Scientist: Which surface does this antibody Fv cover? Its target is a 3-hydroxyisobutyrate dehydrogenase-like NAD-binding domain-containing protein from Thermoplasmatales.

Target: MSCKLERGPQEANEGKLALFLGGDEQLYIKSLKILHILGSPMYIGTHYQATMMKLISNMIGTAVVDIFGEMSVLIRKLGIDPKIAIEALSMGGANSITQMFRLEWQSKDEFGEAFSMELAQHVIEMALESARDLGVSSLHLIEQNNLMMKLAKNMEFGSKDVGEISKLYWNLNDSDNHLK

Starting Fv: VH: QVQLQQSDAELVKPGASVKISCKASGYNFTDSEMHWAKQKPEQGLEWIGYIFAKLDLIKYNEKFKGKATLTADKSSSTAYMQLNSLTSEDSAVYFCKRTDQRHWGQGTTLTVSS VL: DIQMTQSPASLSVSVGETVTITCRASENVDYALAWYQQKQGKSPQLLVYASKLLADGVPSRFSGSGSGTQYSLKINSLQSEDFGSYYCQHIGSPPTTFGGGTRLEIK

Co-folded model of the target and the binder:
């Protein structure tokens, strides 16, 4: 039985980790009491299916952080209070329960560290390779996100949280041509 | 301050192997890819591949598969490139470079002569 | 594989002139392009990343531009220390290939 952890360090501290389980379903069922102590378990299927579900979650999550980073340039240039921006976007279809904290970080330009750019980019690259092995080779939004993370790594943001991709977008839209 | 210090120039015979090192300092070695490139005299640069030590992930340019082997020693923050079955075509300067395009090693000159 | 076609291969110009070097990618690289300067016997030095962002310490007479498949490096008011070789590189899908280089010689 394999367990893939979902969400980040803050959720771990609060006992809110999502647990994606793959392998022997009967062992999963026997382990439910322990798994519920560790977090919120969900049986996905085979080991491979649980792994792929984690990769799909990462692909969606980093793409959301990427588009939030791009939009944070507009939010900051408009002078919208970050708290107001987060509240407004949380009311509708733009809400991402697990990623909205990164939009707040990006809007304030003040960052914690939960998932590095370097690691996220490699996870997305592995996910794209796995998709191609299944014959799914046209994931254009994810391919673009992967490229933008590569650009951010080359601006020395590789060790920073994936949310700091907003600094790439700020620099690309600013008249100052030097890296900040 | 980030520094990439490469091993000294090598003079070797055809058919031998050589192992070039790149010692990193001034950052967390496992948090960045280490890339390698080849430059023949008065010719362009060719990308060989990278290693990302945190995940033990290695990518090669297909042209260099079987010729080059990339490894890393996390405890010494050192990346290695081994070149096998050397010929005169392998005579070149070899660079290591961090993920960002800013930090390059000083280069290691390899001369393969009979 | 994405191929980078760099032109011209060499260029002889006088101090004070303006120089443009171009790089064409065989596929869209969407800003994922760097420019390097290399002096004889030295490692490449980054000039431009993300097609248009100057590396720290690079003089403002250097500028990068372009999008899609076509990119340029421009040097305004060429100085004697700008002599050397120039390379582009895409940083998209591996292999991350280099252009063939431009040797800039001062007349």
């Amino acid at each position: 039985m394999s367990c893939k952890l979902e969400r980040g360090p803050q959720e771990a501290n609060e006992g809110k980790l999502a647990l994606f389980l793959g392998g022997d379903e009967q062992l999963y069922i026997k382990s439910l009491k322990i798994l519920h102590i560790l977090g919120s378990p969900m049986y996905i299927g085979t080991h491979y299916q649980a792994t792929m579900m984690k990769l799909i979650s990462n692909m969606i999550g980093t793409a959301v952080v990427d588009i939030f980073g791009e939009m944070s340039v507009l939010i900051r240039k408009l002078g919208i209070d970050p708290k107001i921006a987060i509240e407004a976007l949380s009311m509708g279809g733009a809400n991402s329960i697990t990623q909205m904290f990164r939009l707040e970080w990006q809007s304030k330009d003040e960052f914690g560290e939960a998932f590095s750019m370097e690691l996220a980019q490699h996870v997305i690259e592995m996910a794209l390779e796995s998709a191609r092995d299944l014959g799914v080779s046209s994931l254009h939004l994810i391919e673009q996100n992967n490229l933008m993370m590569k650009l951010a790594k080359n601006m020395e943001f590789g060790s920073k949280d994936v949310g700091e991709i907003s600094k790439l977008y700020w620099n690309l839209n600013d008249s100052d041509n030097h890296l900040k | 301050q980030v520094q990439l210090q490469q091993s000294d120039a090598e003079l070797v015979k055809p058919g031998a192997s050589v192992k070039i090192s790149c010692k990193a300092s001034g950052y967390n070695f496992t948090d960045s890819e280490m890339h390698w490139a080849k430059q023949k005299p008065e010719q362009g640069l060719e990308w060989i591949g990278y290693i990302f030590a945190k995940l033990d992930l290695i990518k090669y340019n297909e042209k260099f598969k079987g010729k080059a082997t990339l490894t890393a020693d996390k405890s010494s923050s050192t990346a290695y490139m081994q070149l096998n079955s050397l010929t005169s075509e392998d005579s070149a300067v070899y660079f290591c470079k961090r993920t960002d395009q800013r930090h390059w090693g000083q280069g290691t000159t390899l001369t393969v002569s009979s | 594989d994405i191929q980078m076609t760099q032109s011209p291969a060499s260029l002889s110009v006088s101090v004070g002139e303006t120089v443009t070097i171009t790089c064409r990618a065989s596929e869209n690289v969407d800003y994922a392009l760097a420019w390097y300067q290399q002096k004889q016997g030295k490692s490449p030095q980054l000039l431009v990343y993300a097609s248009k962002l100057l590396a720290d310490g690079v003089p403002s007479r250097f500028s990068g531009s372009g999008s899609g498949t076509q990119y340029s490096l421009k040097i305004n008011s060429l100085q004697s220390e700008d002599f050397g070789s120039y390379y582009c590189q895409h940083i998209g899908s591996p292999p991350t290939t280099f252009g063939g280089g431009t040797r800039l010689e001062i007349k």

Colleague: A mostly helical one. The heavy chain (HC) covers the acidic stretch from E118 to E129, plus K153, N154 and E156. The light chain (LC) covers L147, L151, M155 and the C-terminal region. Numbering is sequential along each chain, and residues without a chain label are the target's. All structures and binding effects here are computed predictions, not laboratory measurements.

Scientist: With the starting design as the reference, does HC F52P plus HC L57I bind tighter or looser?

Colleague: Far looser, by prediction. Both original side chains rest against H122, and HC F52 also meets E118. The mutant cannot be placed reliably. Proline may distort the loop, but neither mutation is isolated.

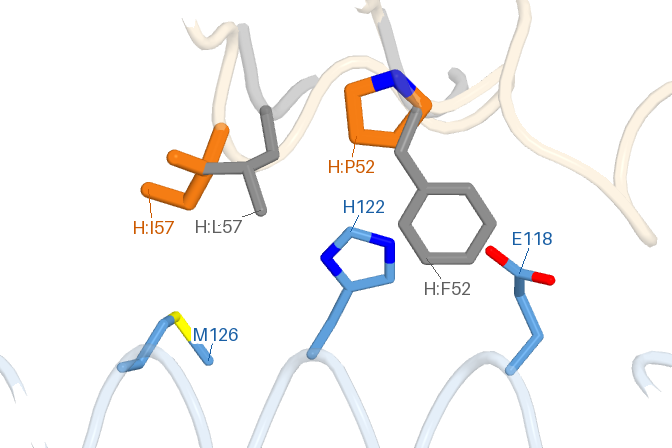
HC F52P and HC L57I overlaid on the reference pose near E118, H122 and M126, with old side chains gray, new ones orange and target residues blue. The close-ups each come from a single predicted structure, whose polar contacts are dashed; some don't hold up in repeat predictions, and the text doesn't count them.

Scientist: Is complex formation favoured or disfavoured by HC L57R with LC I91V?

Colleague: Favoured in the model, so this becomes the reference. HC R57 keeps leucine's contact with H122, hydrogen-bonds to it, reaches M126 and forms a salt bridge with E129. LC V91 retains N154, though it and LC A32 lose L151. A long, positive side chain plausibly suits the acidic helix, but the credit belongs to the pair.

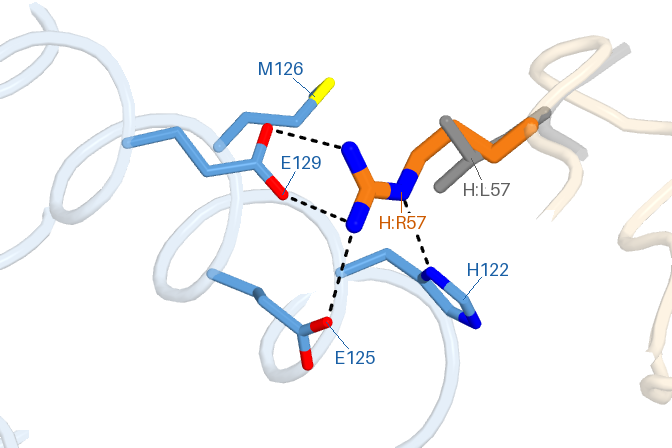
HC L57R with H122, E125, M126 and E129.

Scientist: LC V29W would impair recognition. True?

Colleague: Not true; predicted recognition stays steady, and the reference stands. Neither side chain makes lasting contact. The pose shifts, bringing LC Y31 against L151 and L172 while HC T99 leaves K153, so gains and losses may cancel.

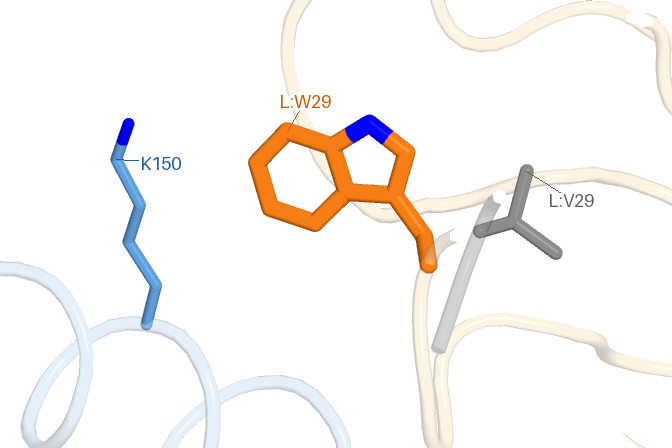
LC V29W near K150, with the reference overlaid on the new pose.

Scientist: Is the mutant with HC F52Y and HC R102K a tighter or looser binder?

Colleague: Neither; computed affinity roughly matches the reference, which we keep. Tyrosine lies against E118 and H122 as phenylalanine does. Lysine preserves the salt bridge to E156 but lacks arginine's packing there.

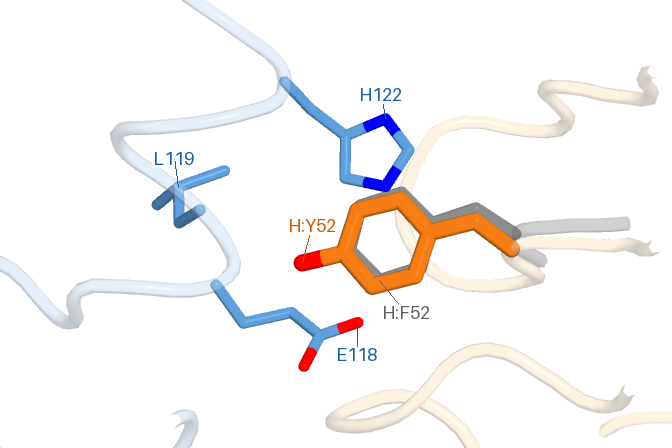
HC F52Y with E118, L119 and H122.

Scientist: Do HC R57W and HC D100Y favour or disfavour the complex?

Colleague: They strongly disfavour it in the prediction and are dropped. No dependable pose emerges. In the reference, HC R57 pairs with E129 and HC D100 sits against E156. Tryptophan cannot make that salt bridge, and two bulky rings may crowd the interface.

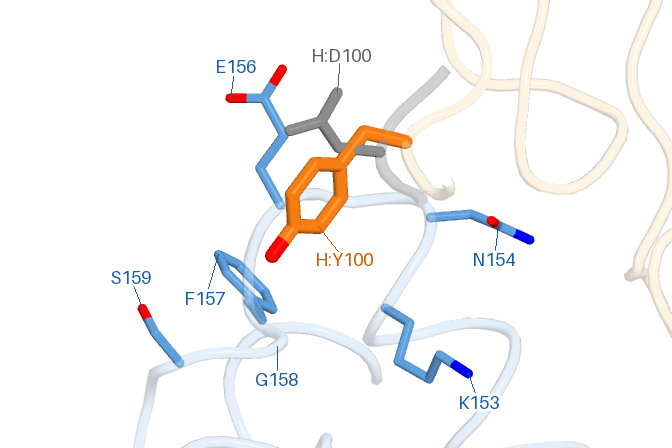
HC D100Y with K153, N154 and E156 through S159.

Scientist: Would HC Y50D impair recognition?

Colleague: No, modelled recognition is about the same, so tyrosine stays. Aspartate gives up the contact with H122, and HC K59 switches its salt bridge from E129 to E125. This ring appears dispensable.

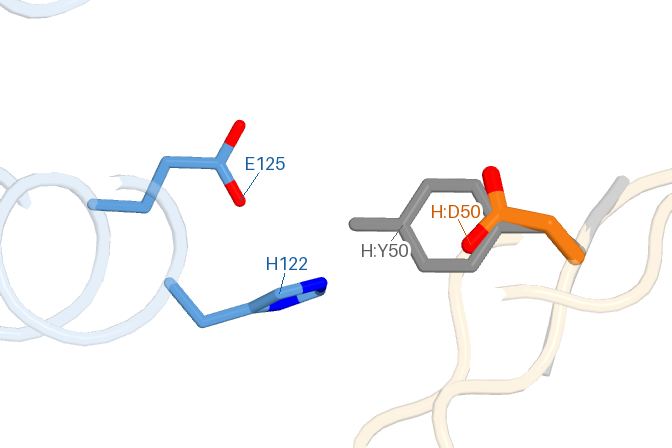
HC Y50D with H122 and E125.

Scientist: Tighter or looser with HC T99K and HC R102K?

Colleague: Much looser, as predicted affinity goes, and neither is kept. The reference has HC T99 against K153 and HC R102 paired with E156; the mutant has no trustworthy placement. Since HC R102K is tolerated alongside HC F52Y, I suspect repulsion or crowding between HC K99 and K153.

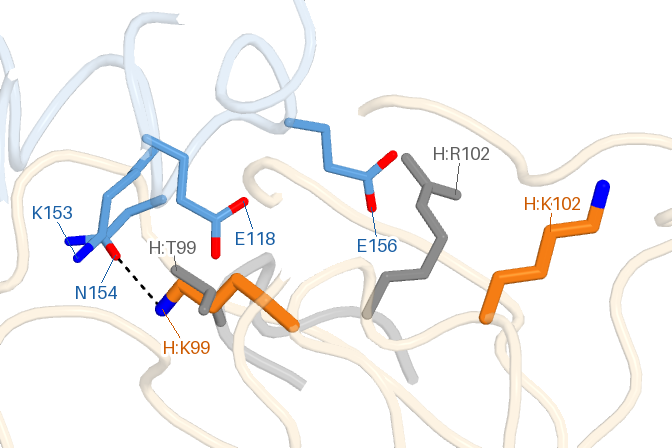
HC T99K and HC R102K with E118, K153, N154 and E156.

Scientist: Is association favoured or disfavoured by HC K59N with LC L53T?

Colleague: Neither; it is computed to be essentially unaffected, and the reference remains. HC N59 loses the salt bridge to E129, while LC T53 trades M155 and N171 for K180. The Fv shifts, and new contacts, including HC R57 against E125, may compensate.

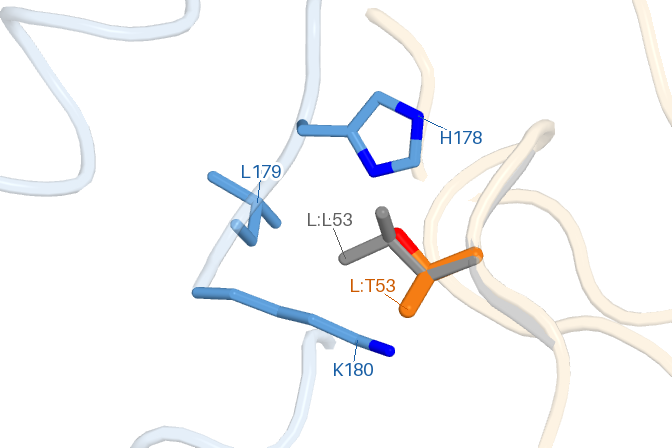
LC L53T near H178, L179 and K180, with the reference overlaid on the new pose.

Scientist: HC E33I would impair recognition. True?

Colleague: True; predicted recognition suffers badly, so glutamate stays. Despite lying near the like-charged E118, it hydrogen-bonds to H122 and forms a salt bridge with K153. Isoleucine can do neither, which probably explains why the mutant finds no convincing pose.

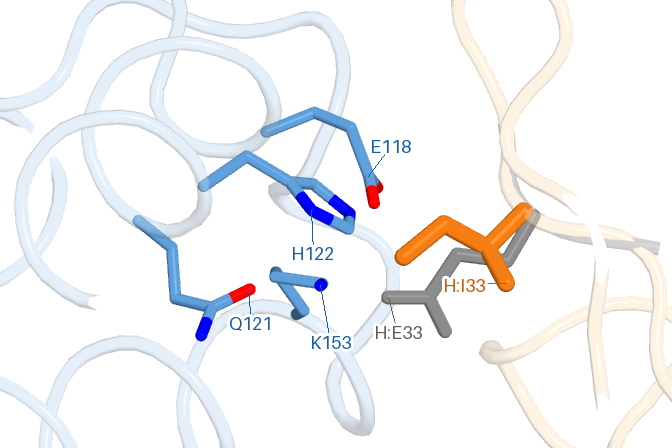
HC E33I overlaid on the reference pose near E118, Q121, H122 and K153.

Scientist: Does HC F52Y alone bind tighter or looser than the reference?

Colleague: Tighter in the model, and it is carried forward. The ring still meets E118 and H122, so local contacts do not explain the gain, although elsewhere LC Y49 acquires a hydrogen bond to E156. This suggests that HC R102K offsets the benefit when the two are combined.

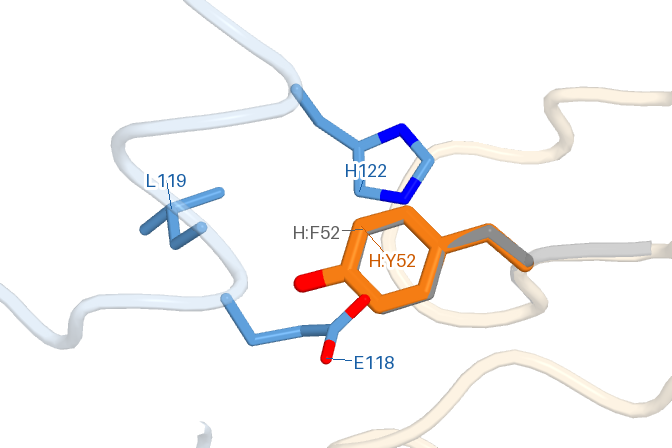
HC F52Y beside E118, L119 and H122.

Scientist: Do HC L55V and LC Y49H favour or disfavour complex formation?

Colleague: They are predicted to disfavour it, and both are set aside. HC L55 contacts L119 and M126, whereas the shorter valine only grazes L119. LC H49 keeps M155 but loses L179 and the hydrogen bond to E156. Reduced reach at either position could be responsible.

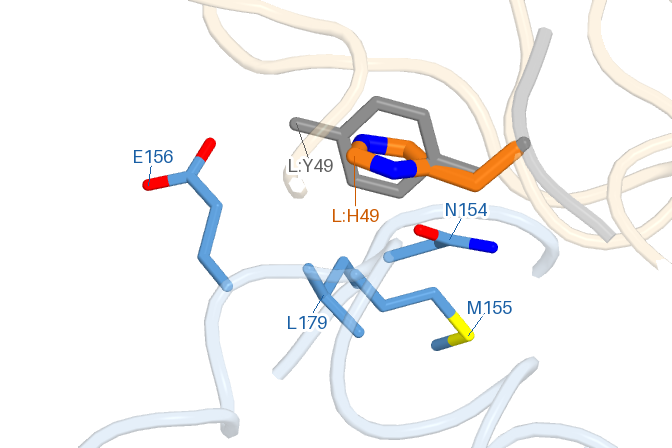
LC Y49H with N154, M155, E156 and L179.

Scientist: Is it true that HC S32H with LC L53F would impair recognition?

Colleague: No, computed recognition improves, making this the reference. HC S32 hardly reaches E118, but histidine hydrogen-bonds to it and nestles against G158 and S159. LC F53 keeps leucine's contacts with M155 and N177 and adds N171 and H178. Both larger side chains seem to fill available space, though their contributions cannot be separated. Elsewhere, HC Y52 and HC K54 gain L119, while some polar links disappear, including that from LC Y49 to E156.

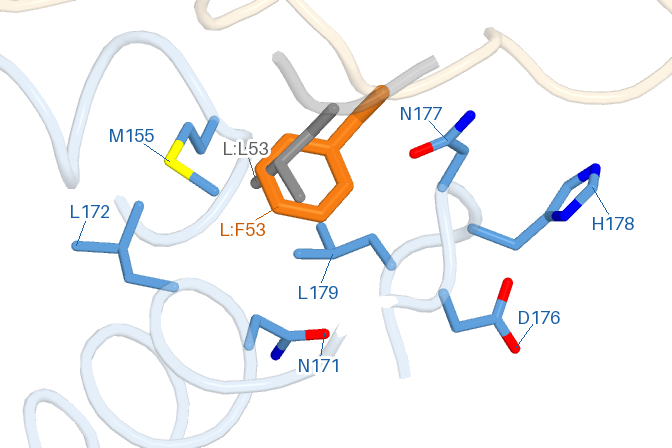
LC L53F with M155, N171, N177, H178 and their neighbours.

Scientist: Is binding tighter or looser with HC R102Y and LC D30E?

Colleague: Predicted binding is far looser, so the reference holds. HC Y102 exchanges the E156 salt bridge for packing and a backbone hydrogen bond at N154. LC D30 skims L147, and glutamate merely brushes L147 and L151. Meanwhile, HC H32 loses E118 and S159, and HC D100 approaches the like-charged E118. Losing the positive charge may unsettle the heavy-chain loops.

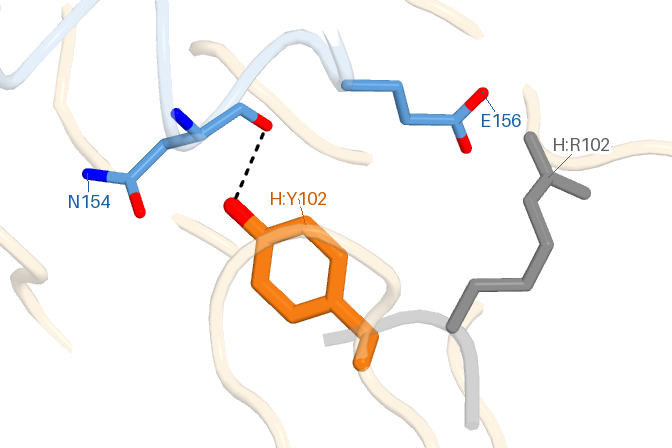
HC R102Y with N154 and E156.

Scientist: Is the complex favoured or disfavoured by HC K54T with HC Q101L?

Colleague: Disfavoured in the model, and neither is adopted. Threonine scarcely reaches L119, which lysine lies against. Leucine touches N154 but cannot reproduce glutamine's hydrogen bond. HC H32 again loses E118 and S159, hinting that its fit depends on the surrounding loops.

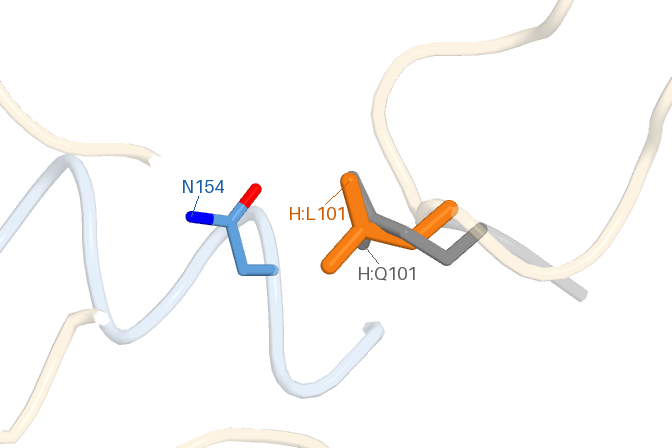
HC Q101L with N154.

Scientist: Which design is best overall?

Colleague: The one carrying HC S32H, HC F52Y, HC L57R, LC L53F and LC I91V. It is predicted to bind far better than the start, with moderate confidence in its interface.

Final Fv: VH: QVQLQQSDAELVKPGASVKISCKASGYNFTDHEMHWAKQKPEQGLEWIGYIYAKLDRIKYNEKFKGKATLTADKSSSTAYMQLNSLTSEDSAVYFCKRTDQRHWGQGTTLTVSS VL: DIQMTQSPASLSVSVGETVTITCRASENVDYALAWYQQKQGKSPQLLVYASKFLADGVPSRFSGSGSGTQYSLKINSLQSEDFGSYYCQHVGSPPTTFGGGTRLEIK

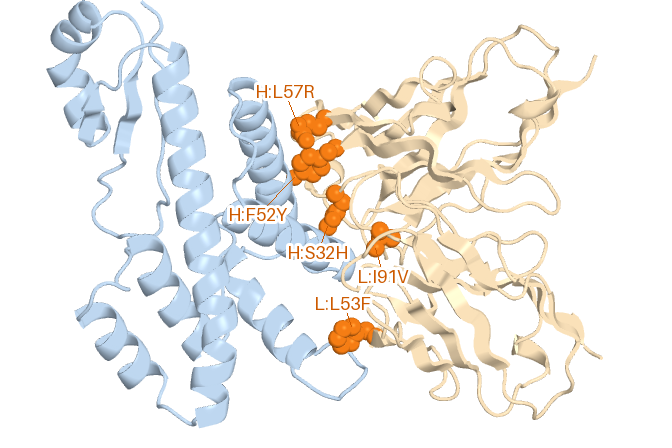
The whole final complex, with the target pale blue, the binder pale orange and side chains that differ from the start as orange spheres.

Scientist: What does this target want from a binder?

Colleague: The predictions favour matched charges: HC E33 at K153 and H122, HC R57 at E129, and HC R102 at E156. Around these they favour rings, with HC H32 and HC Y52 by E118, and LC Y49 and LC F53 over M155. Long side chains at HC 54 and HC 55 appear to suit L119, and a hydrogen-bonding one at HC 101 appears to suit N154. Among these preferences, only HC E33 and HC Y52 rest on single mutations; the others are inferred from pairs.

HC 50, HC 59 and LC 29 tolerate the substitutions tried. The predictions argue against replacing those matched charges with hydrophobic or aromatic groups and, more tentatively, against proline at HC 52, lysine at HC 99 and a bulky ring at HC 100.